User: The target is a HEAT repeat domain-containing protein from Sulfuracidifex.

Target sequence: MQLGPKTEMGLKELFIANSEDHFLLKLSSQKLSEAGKTEESKIIGDKSMTEFRHARGIFEKLNSYLGEEKLLEWLKEIESMKEDNHRDIFVKYSTIYMLSSFLSEKKVADEIKLSLKEKANSCIPKISDSYEKILNDPNVSLE

Starting minibinder: NVDLSKLDPDQRQYVVIYLSQLGEEPDDSPLFKMTNKELVDYAKNEFGIPEKEIQRVVRRAEKL

Backbone model:
Amino acid sequence: MQLGPKTEMGLKELFIANSEDHFLLKLSSQKLSEAGKTEESKIIGDKSMTEFRHARGIFEKLNSYLGEEKLLEWLKEIESMKEDNHRDIFVKYSTIYMLSSFLSEKKVADEIKLSLKEKANSCIPKISDSYEKILNDPNVSLE
Amino acid sequence: NVDLSKLDPDQRQYVVIYLSQLGEEPDDSPLFKMTNKELVDYAKNEFGIPEKEIQRVVRRAEKL
Repeated sequence: MQLGPKTEMGLKELFIANSEDHFLLKLSSQKLSEAGKTEESKIIGDKSMTEFRHARGIFEKLNSYLGEEKLLEWLKEIESMKEDNHRDIFVKYSTIYMLSSFLSEKKVADEIKLSLKEKANSCIPKISDSYEKILNDPNVSLE
Repeated sequence: NVDLSKLDPDQRQYVVIYLSQLGEEPDDSPLFKMTNKELVDYAKNEFGIPEKEIQRVVRRAEKL
């Protein structure tokens, strides 16, 4: 079955939204834990894992219909996105992390798997840094 | 606001695939043969997903 353009766009937008929400909730959970708010941290962390599972489910559908080659092309497109503000950076690198991580689990060449794992790992500081800047300077991200 | 009674074929494909991944349905899911109303009722009855959430899901696909 071939995906229509609205379906492909919708699934991709859902993947991006779930990836963003996963990291937003994960990092918020970590902040709550550091503040000693253990019950609140667990509730938020559980919600983060729900977003992760949704992102994986959407990825599996995208991969089923498009295949790894098309998703690798999409990853390159995401890597070309502008980094105009802290929220754009956060969304971009959260998505790169999730897509490259999930693709690294698939039947791709070993050198591609290694590259994908390195790419995912390189996203972590960018995700964390942009999150802190959004929290500490929200007026910059609203421009 | 998305009118869920008037989904075009592409929007409908999107809703079906979204719901099928929630239920781990195969690509040949019987959801593809449902009417738009049946899909909305299915989402509500099987997953507790209110109509507003389906509208939000479809709205995200309108960036063409």

Model: All structures and binding effects discussed here are computed predictions, and none is an experimental finding.

User: In the first round, what happens to binding when the binder carries phenylalanine in place of Asp10 and tyrosine in place of Glu25?

Model: Binding probably deteriorates, so the starting design remains the incumbent. Two acidic side chains, in helix 1 and a loop, become aromatic. Neither design has a reliable placement on the target, so contacts cannot explain the decline.

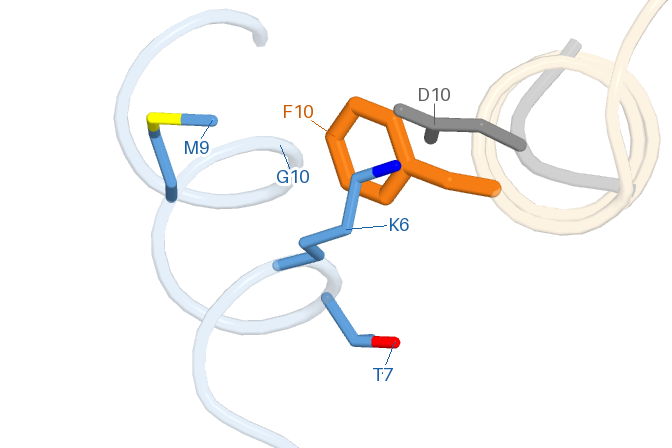
Phenylalanine in place of Asp10 near target Lys6, Thr7, Met9 and Gly10, with the old binder overlaid on the new pose, the old side chain gray, the new one orange and target residues blue. Here and below, any dashes link polar atoms that lie close in one sampled model; the discussion ignores those that don't recur across predictions.

User: Where does the variant with only histidine in place of Asp10 land relative to the incumbent?

Model: Below it, in the predictions. Replacing this helix 1 aspartate is unfavorable even alone, though the binding geometry is too uncertain to say why.

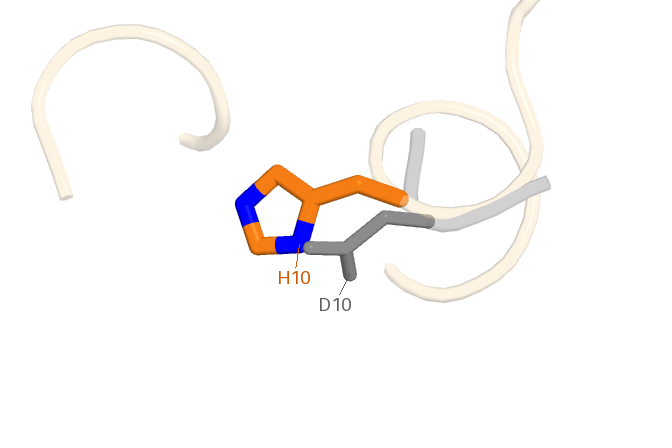
Histidine in place of Asp10, with the old binder overlaid and no target residue close enough to draw.

User: Any binding benefit from glutamate in place of Tyr14 and tyrosine in place of Val57?

Model: None. The pair is a predicted liability. Helix 1 trades a ring for a charge and helix 4 gains bulk, but there is no dependable pose to interpret, and either substitution could be responsible.

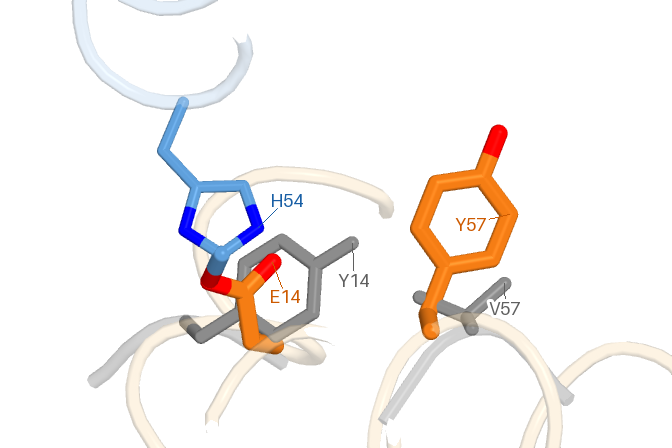
Glutamate in place of Tyr14 and tyrosine in place of Val57, with the old binder overlaid and target His54 drawn.

User: Is the effect on affinity of glutamate in place of Asp10, with methionine in place of Asp27, positive, negative, or null?

Model: Negative, as modelled. Position 10 keeps its charge on a longer side chain, while loop position 27 loses its charge. The binder's placement is still unresolved, and so is the cause.

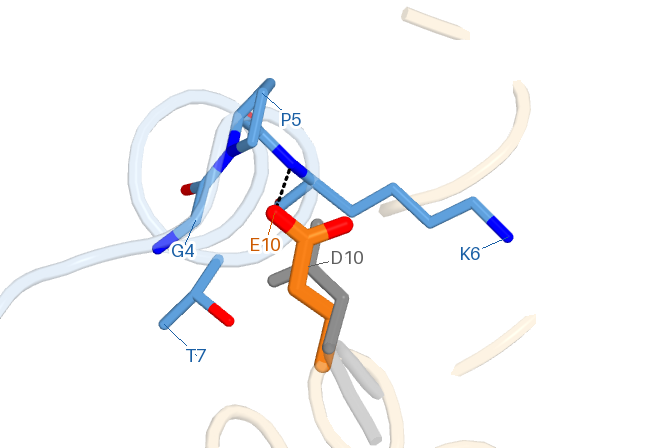
Glutamate in place of Asp10, with target Gly4, Pro5, Lys6 and Thr7.

User: What happens to binding with lysine in place of Ala61?

Model: It probably weakens, and the starting design stays. A small side chain in helix 4 becomes long and positive, but there are no trustworthy contacts to compare.

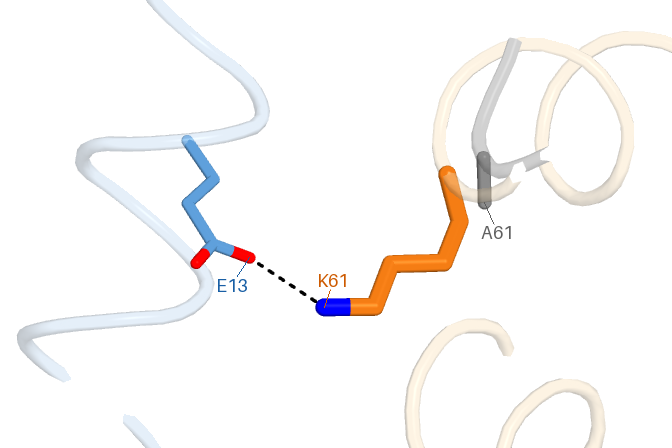
Lysine in place of Ala61 near target Glu13, with the old binder overlaid.

User: Where does glutamine in place of Ser20 put the design?

Model: Far above the incumbent in predicted binding, so it takes over. The binder now adopts a credible pose, although Gln20, in helix 1, only grazes target Lys61. So faint a contact does not explain so large a gain.

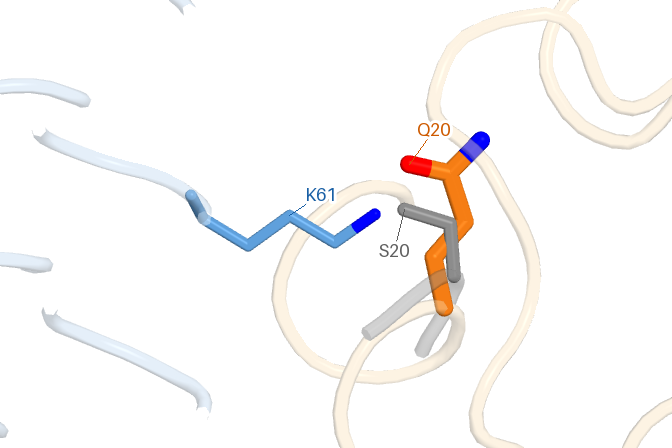
Glutamine in place of Ser20, beside target Lys61.

User: Any benefit from glutamate in place of Gln11?

Model: None. It is predicted to be a severe liability. Gln11, in helix 1, rests against target Lys6, and glutamate keeps that contact and adds a salt bridge. Binder Tyr14 also gains a hydrogen bond to the backbone of target Gly10. However, binder Gln21 leaves target Gly57, and binder Leu64 leaves Gly10. The lost packing may outweigh the new polar contacts.

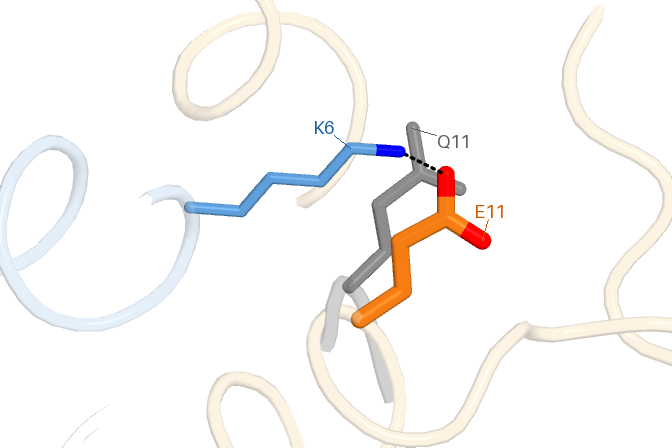
Glutamate in place of Gln11, beside target Lys6.

User: What is the effect on affinity of leucine in place of both Gln13 and Phe32?

Model: Strongly negative, by prediction. Gln13, in helix 1, hydrogen-bonds to target Thr7 and the backbone of Gln2 and Gly4, while lying against Leu3 and Thr7. Leucine retains only the packing with Thr7. In helix 2, Phe32 touches target Met1, whereas its replacement finds no lasting partner. Binder Tyr14, Ile17 and Gln21 also lose contact with target Leu11, Tyr65 and Lys61, respectively. This round cannot divide the cost between the substitutions.

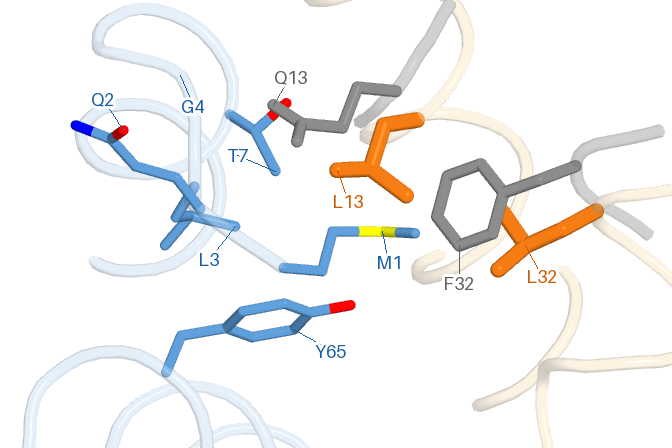
Leucines in place of Gln13 and Phe32, with target Met1 through Gly4, Thr7 and Tyr65.

User: What happens with tryptophan in place of Tyr18 and isoleucine in place of Leu22?

Model: Binding probably stays level, and the incumbent is kept. Both sit in helix 1. Tyr18 leans on target Leu14, while the larger tryptophan only brushes Leu14 and Ile58. Position 22 skims target His54 either way. Binder Gln20 gains a hydrogen bond to target Lys61 as binder Tyr14 loses Leu14, changes that may be minor or may offset each other.

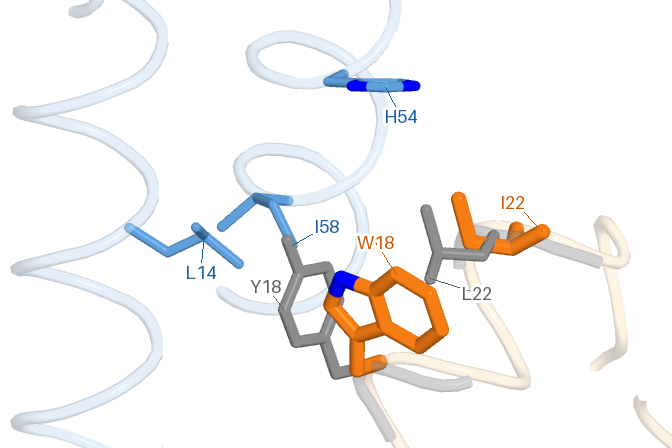
Tryptophan in place of Tyr18 and isoleucine in place of Leu22, with target Leu14, His54 and Ile58.

User: Where does the variant with methionine in place of Asn1 land?

Model: On par, as computed, so it is not adopted. Neither residue at this terminal loop position makes persistent contact with the target, which fits the result.

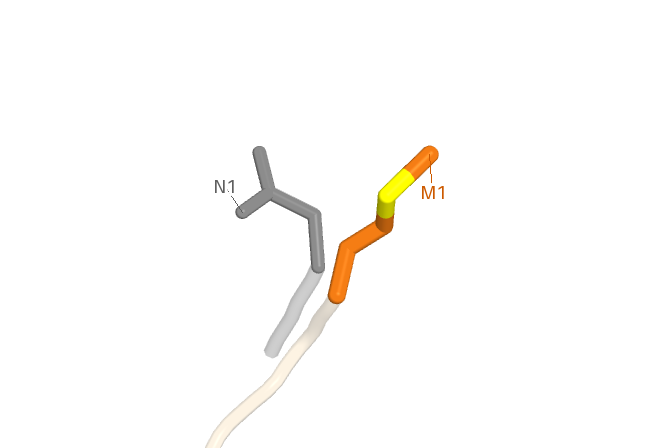
Methionine in place of Asn1, with no target residue near enough to show.

User: Any binding benefit from leucine in place of Gln13 by itself?

Model: None. A large loss is predicted even with Phe32 intact. Leucine touches target Met1 and Thr7, but its hydrocarbon side chain cannot reproduce the amide's hydrogen bonds to Gln2, Gly4 and Thr7. Farther along, binder Ile17 loses target Tyr65, and binder Gln21 and Glu25 lose their contacts with target Lys61, though Gln20 gains a hydrogen bond there. Gln13 probably anchors the target's N-terminal segment and helps seat the rest of the helix.

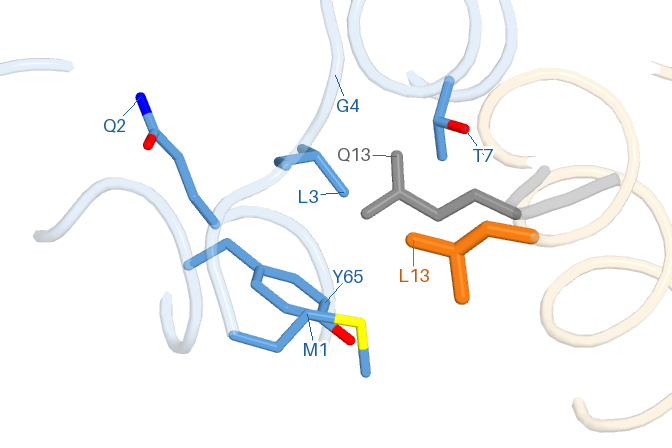
Leucine in place of Gln13, with target Met1 through Gly4, Thr7 and Tyr65.

User: Is lysine in place of Asp8 positive, negative, or null for affinity?

Model: The expected effect is sharply negative. Asp8, in a binder loop, forms a salt bridge with target Lys6. Lysine holds no stable contact there, plausibly because like charges repel. Packing also disappears between binder Tyr14 and target Leu14, and between binder Asp27 and target Tyr65.

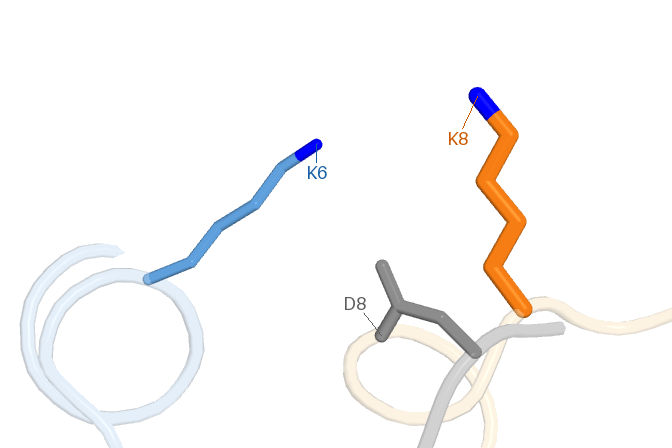
Lysine in place of Asp8, with target Lys6.

User: What happens when the binder carries glutamate in place of Asp41 and valine in place of Leu64?

Model: Binding probably deteriorates a great deal. Position 41, in helix 3, has no regular target partner in either form. The terminal Leu64 lies against target Lys6 and Gly10, whereas the shorter valine meets Met9 instead. A salt bridge appears between binder Glu24 and target Arg53 without rescuing the design. The altered packing at position 64 is the likelier cause, but it is not isolated.

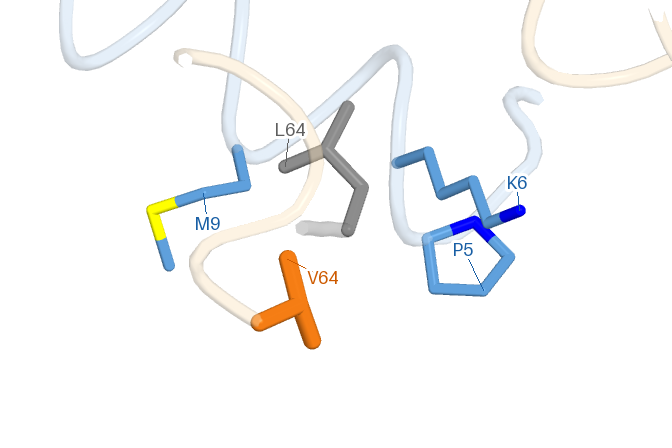
Valine in place of Leu64 near target Pro5, Lys6 and Met9, with the old binder overlaid.

User: Where does the design land with glutamate in place of Gln21 and lysine in place of Pro30?

Model: Above the incumbent in the predictions, and both substitutions carry forward. Gln21, in helix 1, sits against target Gly57, Ile58 and Lys61. Glutamate keeps the first two and now packs against target His54 and hydrogen-bonds to it. A carboxylate may suit this patch, which is flanked by target Arg53 and Lys61. Binder Asp27 meanwhile loses target Tyr65. Position 30, in helix 2, has no sustained contact before or after, but could contribute indirectly.

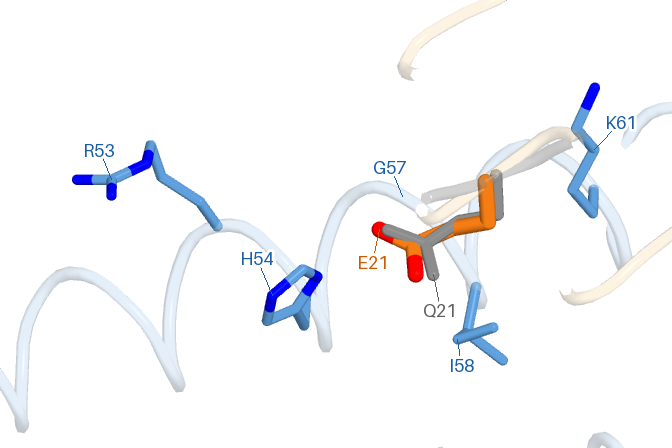
Glutamate in place of Gln21, with target Arg53, His54, Gly57, Ile58 and Lys61.

User: Any benefit from glutamate in place of Tyr18?

Model: No predicted benefit and no harm, so tyrosine stays. Glutamate still rests on target Leu14, suggesting that this contact needs no aromatic ring. Binder Tyr14 loses its own contact with Leu14 at no evident cost.

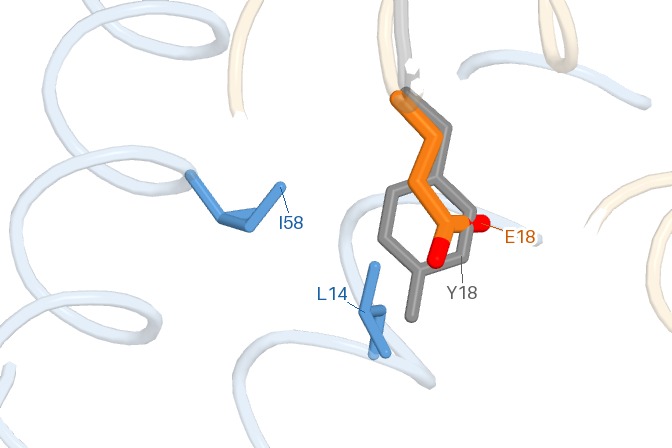
Glutamate in place of Tyr18, with target Leu14 and Ile58.

User: What is the effect on affinity of glutamate in place of Tyr18 together with glycine in place of Glu24?

Model: Null, as modelled, and the incumbent stands. Position 18 again keeps target Leu14, although binder Tyr14 and Arg60 lose it. Loop position 24 does not consistently engage the target with either residue, which may be why its side chain seems dispensable.

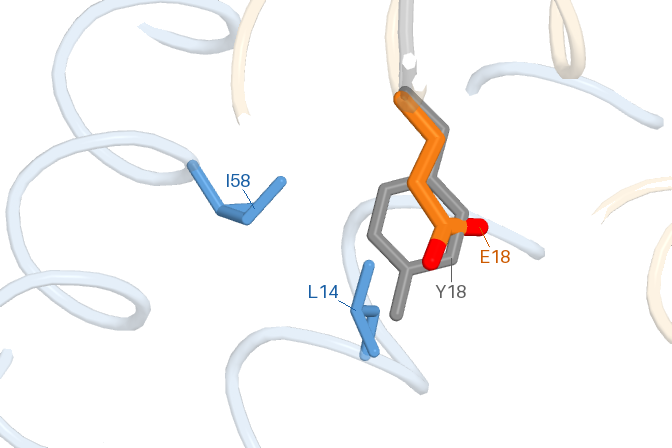
Glutamate in place of Tyr18 in the double variant, with target Leu14 and Ile58.

User: What happens to binding with serine in place of Gln20 and valine in place of Glu46?

Model: It probably improves, making this the incumbent. Where Gln20 only grazes target Lys61, serine hydrogen-bonds to it. Binder Asp28, in helix 2, also gains packing and a salt bridge with Lys61, plus a hydrogen bond to target Tyr65. Position 46, in helix 3, lacks a steady contact either way.

Serine is the original residue, and replacing it earlier gives a large predicted gain, so it is not simply the better choice. Its value may depend on Glu21 and Lys30 being present, or Val46 may help indirectly.

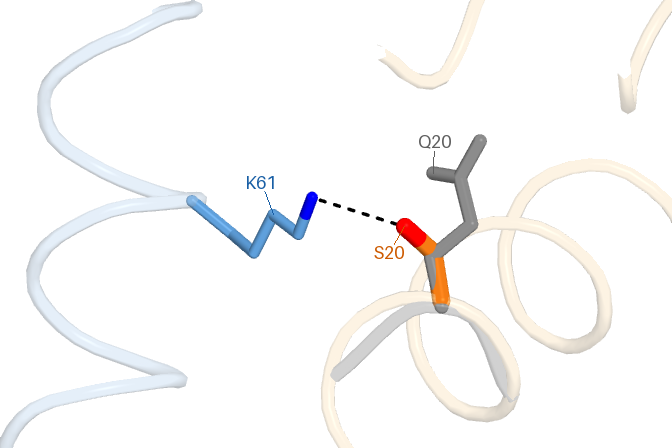
Serine in place of Gln20, beside target Lys61.

User: Which design comes out best overall?

Model: This incumbent, which has a confidently modelled interface and is predicted to bind far better than the start. It carries glutamate in place of Gln21, lysine in place of Pro30 and valine in place of Glu46.

Final sequence: NVDLSKLDPDQRQYVVIYLSELGEEPDDSKLFKMTNKELVDYAKNVFGIPEKEIQRVVRRAEKL

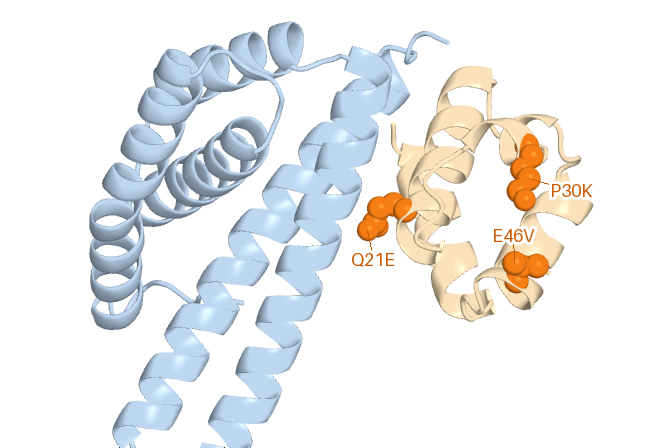
The final complex, with the target pale blue, the binder pale orange and side chains that differ from the start as orange spheres.

User: What does this target want from a binder?

Model: The predictions favor a helix with polar contacts on either side of a hydrophobic middle. Near the target's N-terminus, they favor an acid at binder position 8 for target Lys6, and glutamine at 13 for target Thr7 and the nearby backbone. Binder Asp10 also hydrogen-bonds to Thr7 and the Lys6 backbone.

In the middle, binder Tyr14 covers target Thr7, Gly10, Leu11 and Leu14, and binder Ile17 meets target Leu11, Lys61 and Tyr65. Binder Phe32 and Leu64 add peripheral packing. Large hydrophobic side chains look worth keeping at these positions, though none is tested alone.

At the far end, the favored combination has binder Glu21 against target His54, with binder Ser20, Asp28 and the Glu25 backbone around target Lys61. Binder positions 1, 18, 22 and 24 tolerate the substitutions tried.

The predictions argue against leucine at 13, lysine at 8 and glutamate at 11, despite that glutamate's added salt bridge. With less structural support, they also discourage replacing Asp10 or putting lysine at 61.